# Substitutions in a minibinder designed against a Sphingomonas McjB domain protein

The target is the microcin J25-processing protein McjB C-terminal domain-containing protein from Sphingomonas.

Target sequence: MTAPILHKLGTALRLGGHDRRLVAEALAALVVARARTLLPFRVLARQLGGLTPPPPVPAVASPPPPDVRAVVHDIRWAVVALAPWLPFRSLCLQQAIAARTMLSRRGIDSVLHLGVDRSKPEKLGAHAWLDTGGMPVTGYPVDPALVEVGRFTTPAR

Starting binder sequence: NHRIDEIAKKLGEMVYDFFKANGGELSEEDAEKVTKKYVEKFVANGEDPNDPVSDLPLAALLDSIAKLLDALEGNPDAIQDFINQ

Co-folded model of the target and the binder:
């Protein structure tokens, strides 16, 4: 128990200043996302911008500009790096919500997808994944057996 | 059992709202009945309906929507057939 904590502290101390601030922001976002997932799902869905079906014809994604791609990569790294350190189960929705919050603070739109694994109908197969302009953020790779059921798009500002 | 009915009612309302908002024709009663079958299935497979951190409500919601989308694309009688199973 204590040896893994000391090892993790050593890793944190080696991070540059930018990366430490990013990890601190991601931690706060993940804690807040955890609290938000304890809300009744109807309330959470309203806060995320309303659950809508996927479009019948897939939209052609325009990749984000290079400066936006760099920000997205940093956010993905910070959220994914912290996930194994947290004692939470069912992290896919929490990771997606946290990353979406960080992107939104930077004015970057994203789509949060919800799907089910139809290949194992007797088991809980819900999954959440996030992208921006088709660029993966969290919850990737997405298993081909998953069927997207609904999504949350960033509300207009 | 009472908890199952409570969950099915709340999630069925969300399923109904989802289809109503997106132009689908679905009765609230059918939405609740489809949802109830999924909640009952997951509880029968060992899921605890009282567990506040369980994925059961999310999975039941998404499976219900997926089932209803398939049925509405195909044959509307498929909803009643599923409910009666």
């Amino acid at each position: 128990m204590t040896a893994p904590i000391l090892h993790k502290l050593g890793t944190a101390l080696r991070l540059g200043g930018h990366d430490r601030r990013l990890v601190a922001e991601a931690l706060a976002a993940l804690v807040v996302a955890r609290a938000r997932t304890l809300l009744p799902f109807r309330v959470l869905a309203r806060q995320l911008g309303g659950l809508t079906p996927p479009p019948p014809v897939p939209a052609v994604a325009s990749p984000p500009p290079p400066d936006v791609r760099a920000v997205v990569h940093d956010i993905r790294w910070a959220v994914v790096a912290l996930a194994p350190w947290l004692p939470f189960r069912s992290l896919c929705l929490q990771q997606a919500i946290a990353a979406r919050t960080m992107l939104s603070r930077r004015g970057i739109d994203s789509v949060l997808h919800l799907g089910v694994d139809r290949s194992k109908p007797e088991k809980l197969g819900a999954h959440a994944w996030l992208d921006t302009g088709g660029m993966p953020v969290t919850g990737y790779p997405v298993d081909p057996a998953l069927v997207e059921v609904g999504r949350f798009t960033t509300p207009a500002r | 059992n009472h908890r199952i009915d409570e969950i099915a009612k709340k999630l069925g309302e969300m399923v109904y709202d989802f289809f109503k908002a997106n132009g689908g024709e679905l009765s609230e009663e059918d939405a609740e009945k489809v949802t109830k079958k999924y909640v009952e299935k997951f509880v029968a497979n060992g899921e605890d309906p009282n567990d506040p951190v369980s994925d059961l409500p999310l999975a039941a919601l998404l499976d219900s929507i997926a089932k209803l989308l398939d049925a509405l694309e195909g044959n509307p009688d498929a909803i009643q057939d599923f409910i009666n199973q």

All structures and effects on binding described here are computational predictions, not measurements.

## 1. M14→E

Predicted affinity after M14→E stands below that of the parent, here the starting design. M14, in helix 1, packs against target F41 and R42, whereas the mutant cannot be placed on the target with confidence. Burying a carboxylate beside an aromatic ring probably costs more than the nearby arginine can repay.

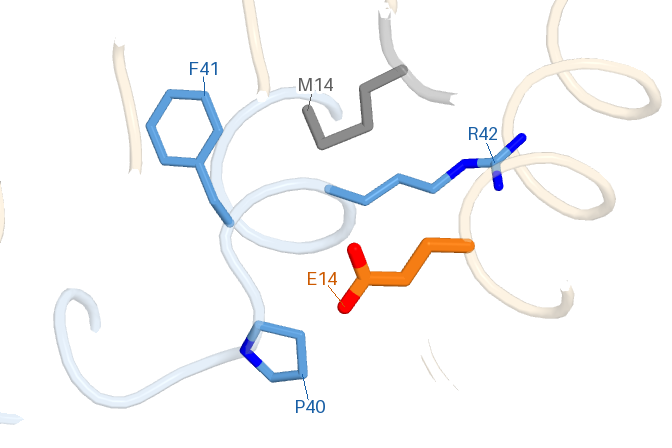
M14→E overlaid on the parent's pose, with the old side chain in gray, the new one in orange and target P40, F41 and R42 in blue. Only one of the repeated predictions is pictured each time, with dashes for its possible hydrogen bonds; the discussion ignores those that don't recur across predictions.

## 2. F42→L and L61→F

The F42→L, L61→F mutant, modelled with the target, is seemingly a weaker binder. In the parent, F42 in helix 2 lies against target E122, K123 and L124, and L61 in helix 3 meets target F41. The mutant has no reliable pose. Lost aromatic surface at 42 or crowding at 61 could be responsible.

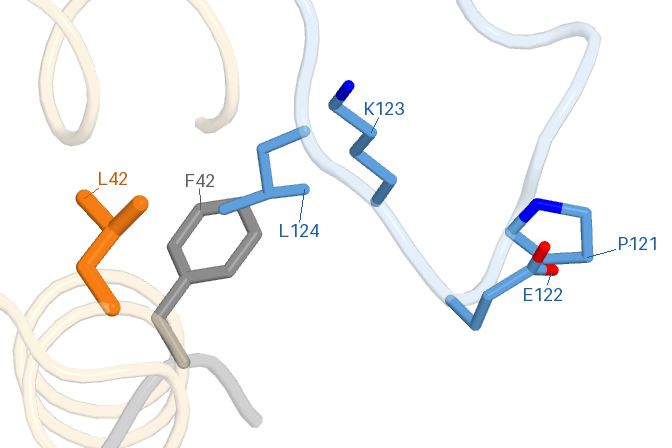
F42→L beside target P121, E122, K123 and L124.

## 3. L58→V and D63→M

Modelled together, L58→V and D63→M appear to leave binding unaffected. Both lie in helix 3. The shorter V58 retains target F41 but loses A126, while M63 packs against target V116 and P121, where aspartate only grazed V116 and R118. The loss and gain may offset each other, and neither substitution is kept.

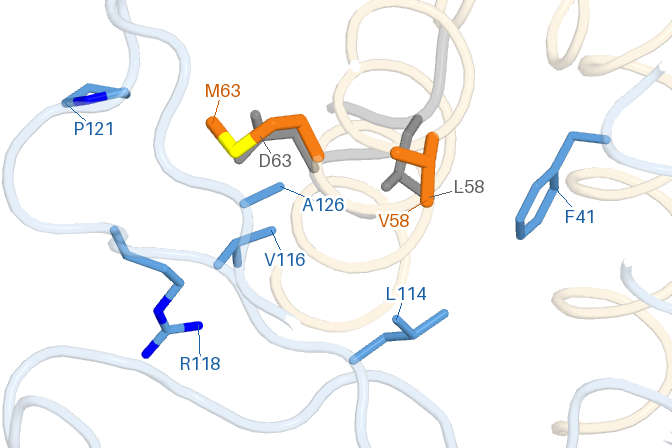
L58→V and D63→M with target F41, V116, R118, P121 and A126.

## 4. F18→D

Computed affinity after F18→D falls far below that of the parent. The F18 ring, in helix 1, rests on target loop residues L51, T52 and P53. With aspartate, no dependable complex emerges, which suggests that a small charged group cannot replace the ring on this largely nonpolar patch.

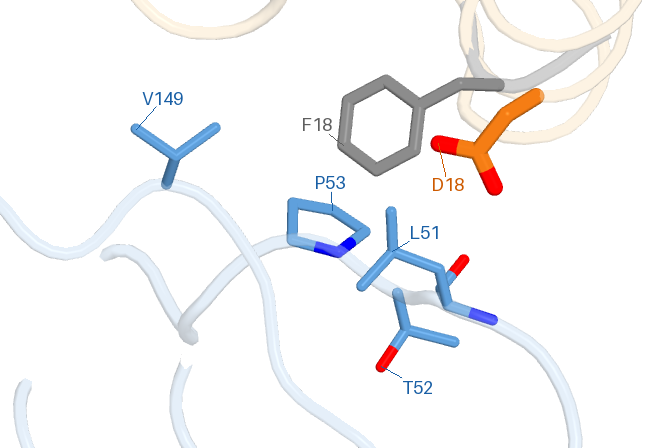
F18→D overlaid on the parent's pose, near target L51, T52, P53 and V149.

## 5. M14→W

The modelled M14→W mutant seems no different as a binder and is not retained. Tryptophan keeps target F41 and R42 and also reaches A45 and L51. Elsewhere, binder E13 and K41 gain hydrogen bonds and L58 meets target L93, but binder F18 loses target T52. The site seems to tolerate nonpolar bulk without rewarding it.

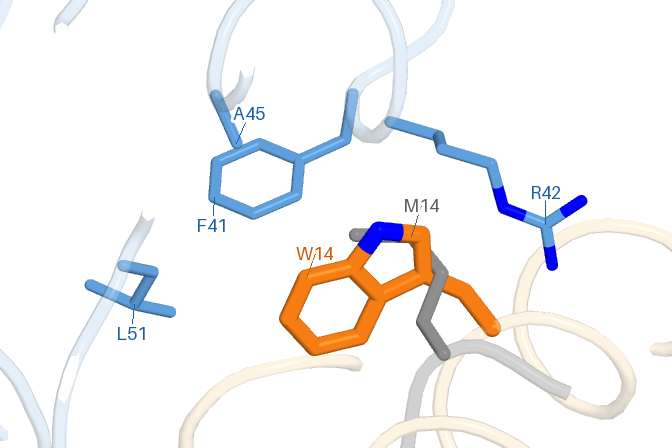
M14→W among target F41, R42, A45 and L51.

## 6. M14→Q and F18→W

The pair modelled here, M14→Q and F18→W, appears to impair binding. These helix 1 positions cover target F41, R42 and L51 to P53 in the parent, but the mutant's placement is uncertain. Either the polar amide or the larger ring may fit poorly, and their effects cannot be separated.

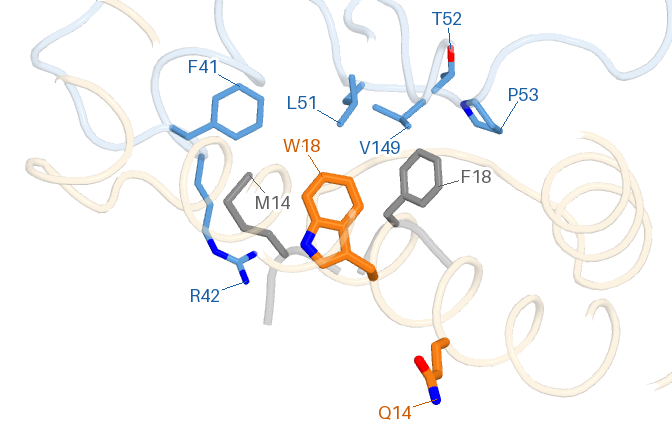
M14→Q and F18→W with target F41, R42, L51, T52 and P53.

## 7. G24→Y and V53→D

Predicted affinity after G24→Y and V53→D stands above that of the parent, and this mutant becomes the new parent. Both positions are in binder loops. V53 only brushes target R34 and L38, whereas D53 forms a salt bridge with R34. Position 24 has no consistent target contact before or after. Charge pairing is a plausible explanation, but neither substitution is tested alone.

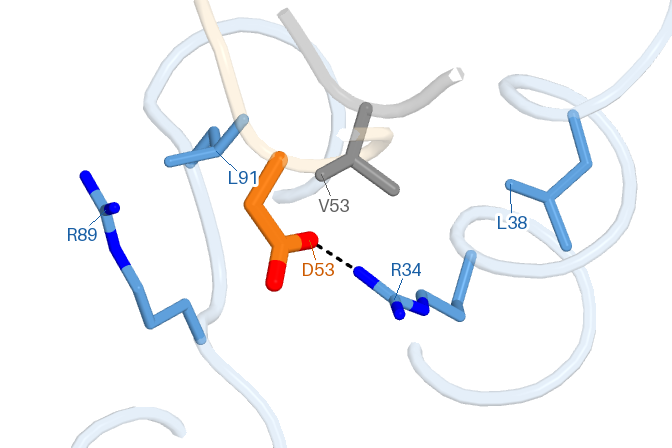
V53→D near target R34, L38, R89 and L91.

## 8. K41→H

In the modelled complex, the K41→H mutant binds about as well as the parent, which is retained. K41, in helix 2, lies against target E122. Histidine instead packs against target P121 and hydrogen-bonds to its backbone, while binder N45 loses its bond to the target E122 backbone. The exchange is apparently even.

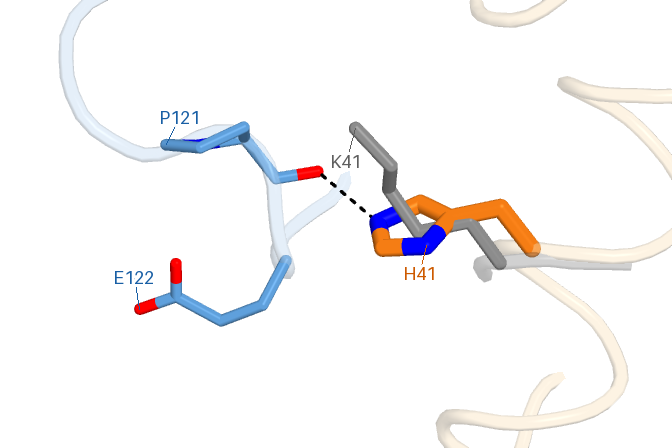
K41→H beside target P121 and E122.

## 9. M14→V

The substitution modelled here is M14→V, and it appears to enhance binding greatly, so it is carried forward. Valine touches target F41 and R42 just as methionine does, so the contacts alone do not explain the gain. A compact, branched side chain may fit the space while giving up less conformational freedom.

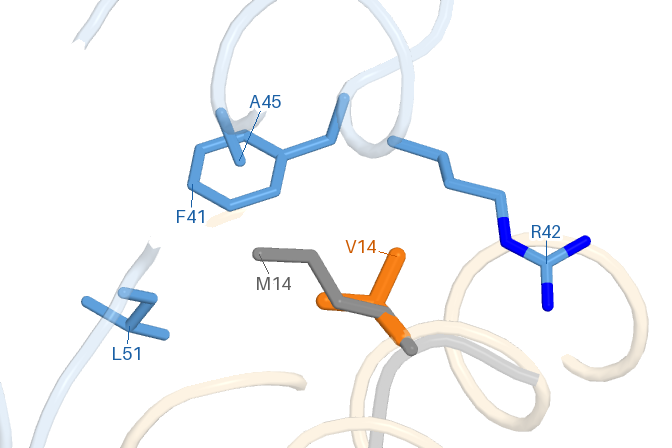
M14→V with target F41, R42, A45 and L51.

## 10. V14→K

Expected affinity after V14→K stands far below that of the parent. Valine's packing against target F41 and R42 gives way to a complex with no trustworthy pose. Lysine would bring a positive charge into a packed site next to an arginine, probably incurring both desolvation and repulsion.

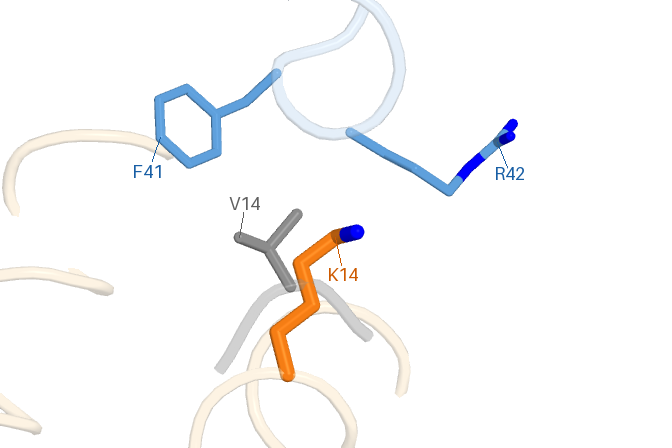
V14→K beside target F41 and R42.

## 11. A66→K

The A66→K mutant, modelled with the target, is seemingly no stronger or weaker, and alanine stays. A66, in helix 3, makes only glancing contact with target V116, R118 and V149. Lysine packs against target R118 and V147, but the proximity of like charges may cancel any benefit.

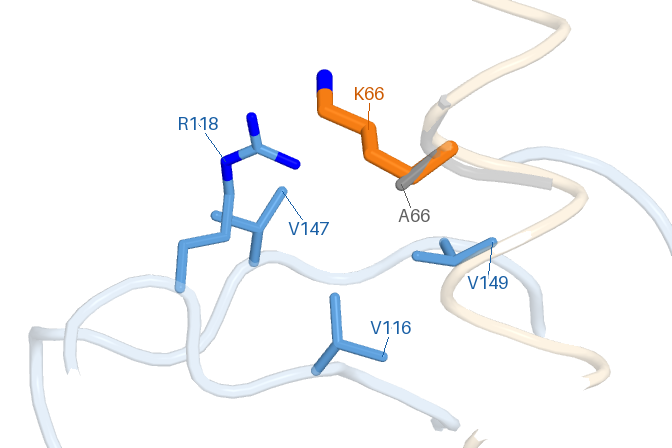
A66→K among target V116, R118, V147 and V149.

## 12. K10→D

As modelled, K10→D appears to enhance binding, and the mutant becomes the parent. K10, in helix 1, has no stable target contact. Aspartate packs against target P40 and F41 and hydrogen-bonds to the backbone of F41 and R42, while binder L11 also comes to rest on F41. The short carboxylate probably caps backbone NH groups at the start of a target helix, which lysine cannot do.

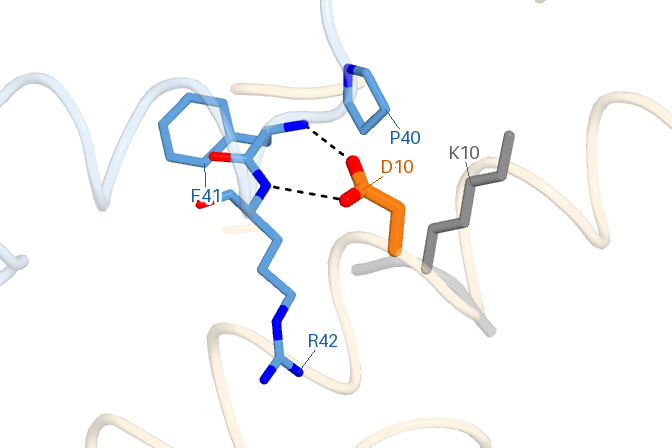
K10→D with target P40, F41 and R42.

## 13. V14→M

Predicted affinity after the reversion V14→M stands below that of the parent. Methionine keeps target F41 and R42 and adds A45. Binder D10 shifts its packing from target F41 to R42, and binder P52 meets target L38. Valine is thus preferred in this background too, perhaps because it lets helix 1 seat more favorably.

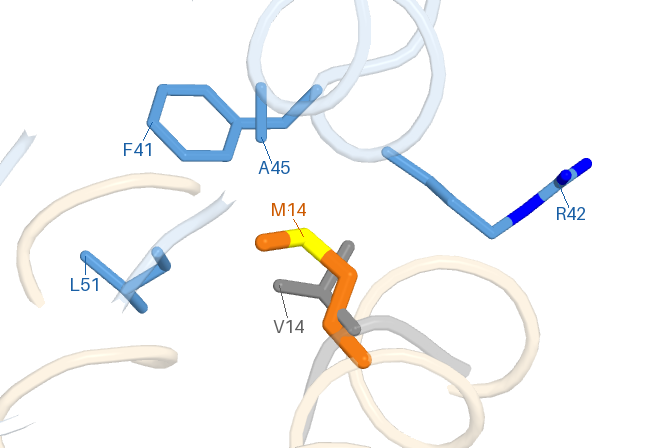
V14→M among target F41, R42, A45 and L51.

## 14. E13→K and V14→Q

The modelled E13→K, V14→Q mutant is seemingly a weaker binder. K13, in helix 1, still lies against target R42 but loses glutamate's salt bridge. Q14 retains target F41 without R42, and binder L58 also parts from F41. Both the charge reversal and the added polarity at 14 could contribute.

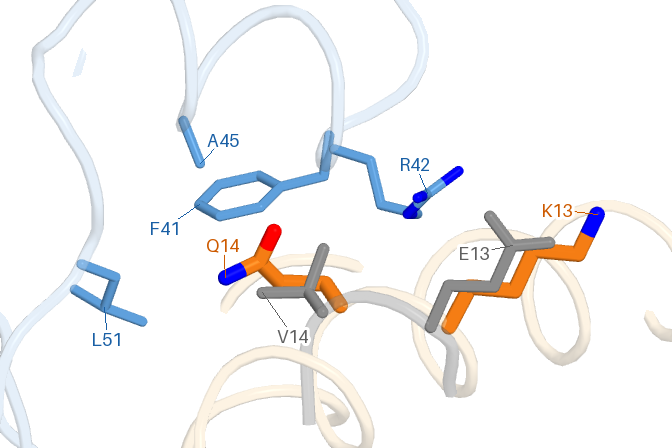
E13→K and V14→Q with target F41, R42, A45 and L51.

## 15. K67→Q

The change modelled here, K67→Q, appears to leave binding unaffected and is not kept. K67, in helix 3, scarcely reaches target R118, whereas glutamine hydrogen-bonds to it. Such a bond may gain little over those both side chains can make with water.

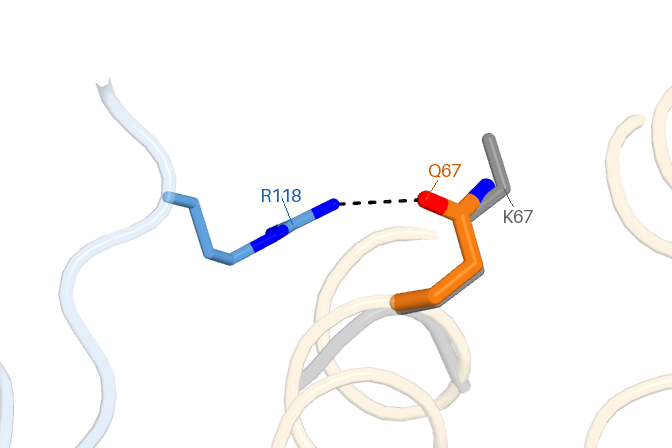
K67→Q beside target R118.

## 16. N45→K and L62→P

Computed affinity after N45→K and L62→P lies far below that of the parent. L62, in helix 3, covers target strand residues L114, G115, V116, A126 and V149. Proline retains only A126, and binder L58 loses target F41 and L114. In helix 2, K45 loses asparagine's hydrogen bond to the target E122 side chain but bonds to the backbone of P121 and E122. Lost packing and helix distortion by proline are likely causes, although its effect is not isolated.

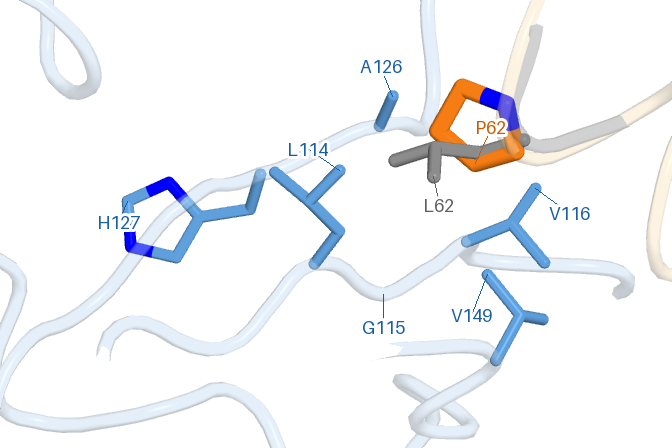
L62→P against target L114, G115, V116, A126 and V149.

## 17. D17→Y

The D17→Y mutant, modelled in complex, seems no different as a binder, and the parent is retained. D17, in helix 1, pairs with target R42 in the starting design but has no persistent target contact in this parent, and tyrosine makes none either. Binder E13 loses its salt bridge to R42, which suggests that this bridge is not essential.

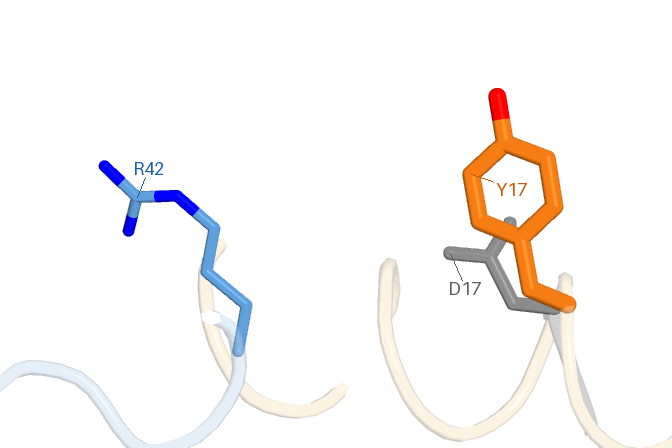
D17→Y near target R42.

## The best design and what the predictions favor

The best design is mutant 12, which carries K10→D, M14→V, G24→Y and V53→D. Its interface is modelled with confidence, and it is predicted to bind far better than the starting design.

Final binder sequence: NHRIDEIAKDLGEVVYDFFKANGYELSEEDAEKVTKKYVEKFVANGEDPNDPDSDLPLAALLDSIAKLLDALEGNPDAIQDFINQ

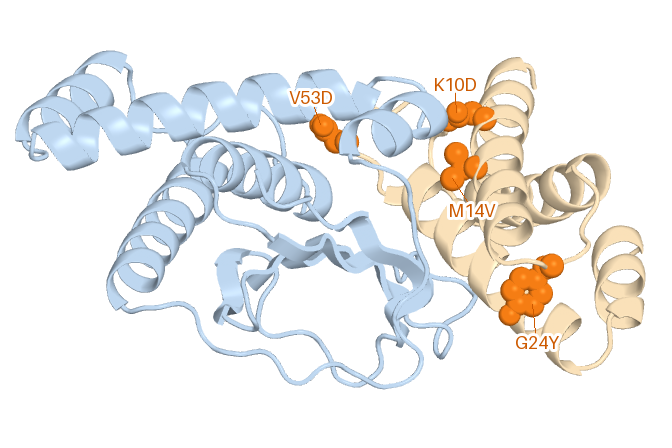
The whole final complex, with the target in pale blue, the binder in pale orange and side chains that differ from the start as orange spheres.

The predictions favor a nonpolar core around target F41, formed by binder L11, V14, L58 and L61. Valine is the best residue tried at 14, where larger nonpolar side chains reach further without benefit. Binder F18 supplies a ring for target L51 to P53, binder F42 covers target L124, and L62 lays an aliphatic side chain across the target's strands.

Around this core, the predictions favor acidic groups with defined partners. Binder D10 accepts hydrogen bonds from the target backbone, while E13, D53 and D70 pair with target R42, R34 and R118, respectively. Of these, only D10 has its benefit isolated. Added contacts at binder positions 41, 66 and 67 bring no predicted gain. The changes to avoid are charge at 14 or aspartate at 18 and, on the less direct evidence of double mutants, glutamine at 14, proline at 62 and exchanging the side chains at 42 and 61.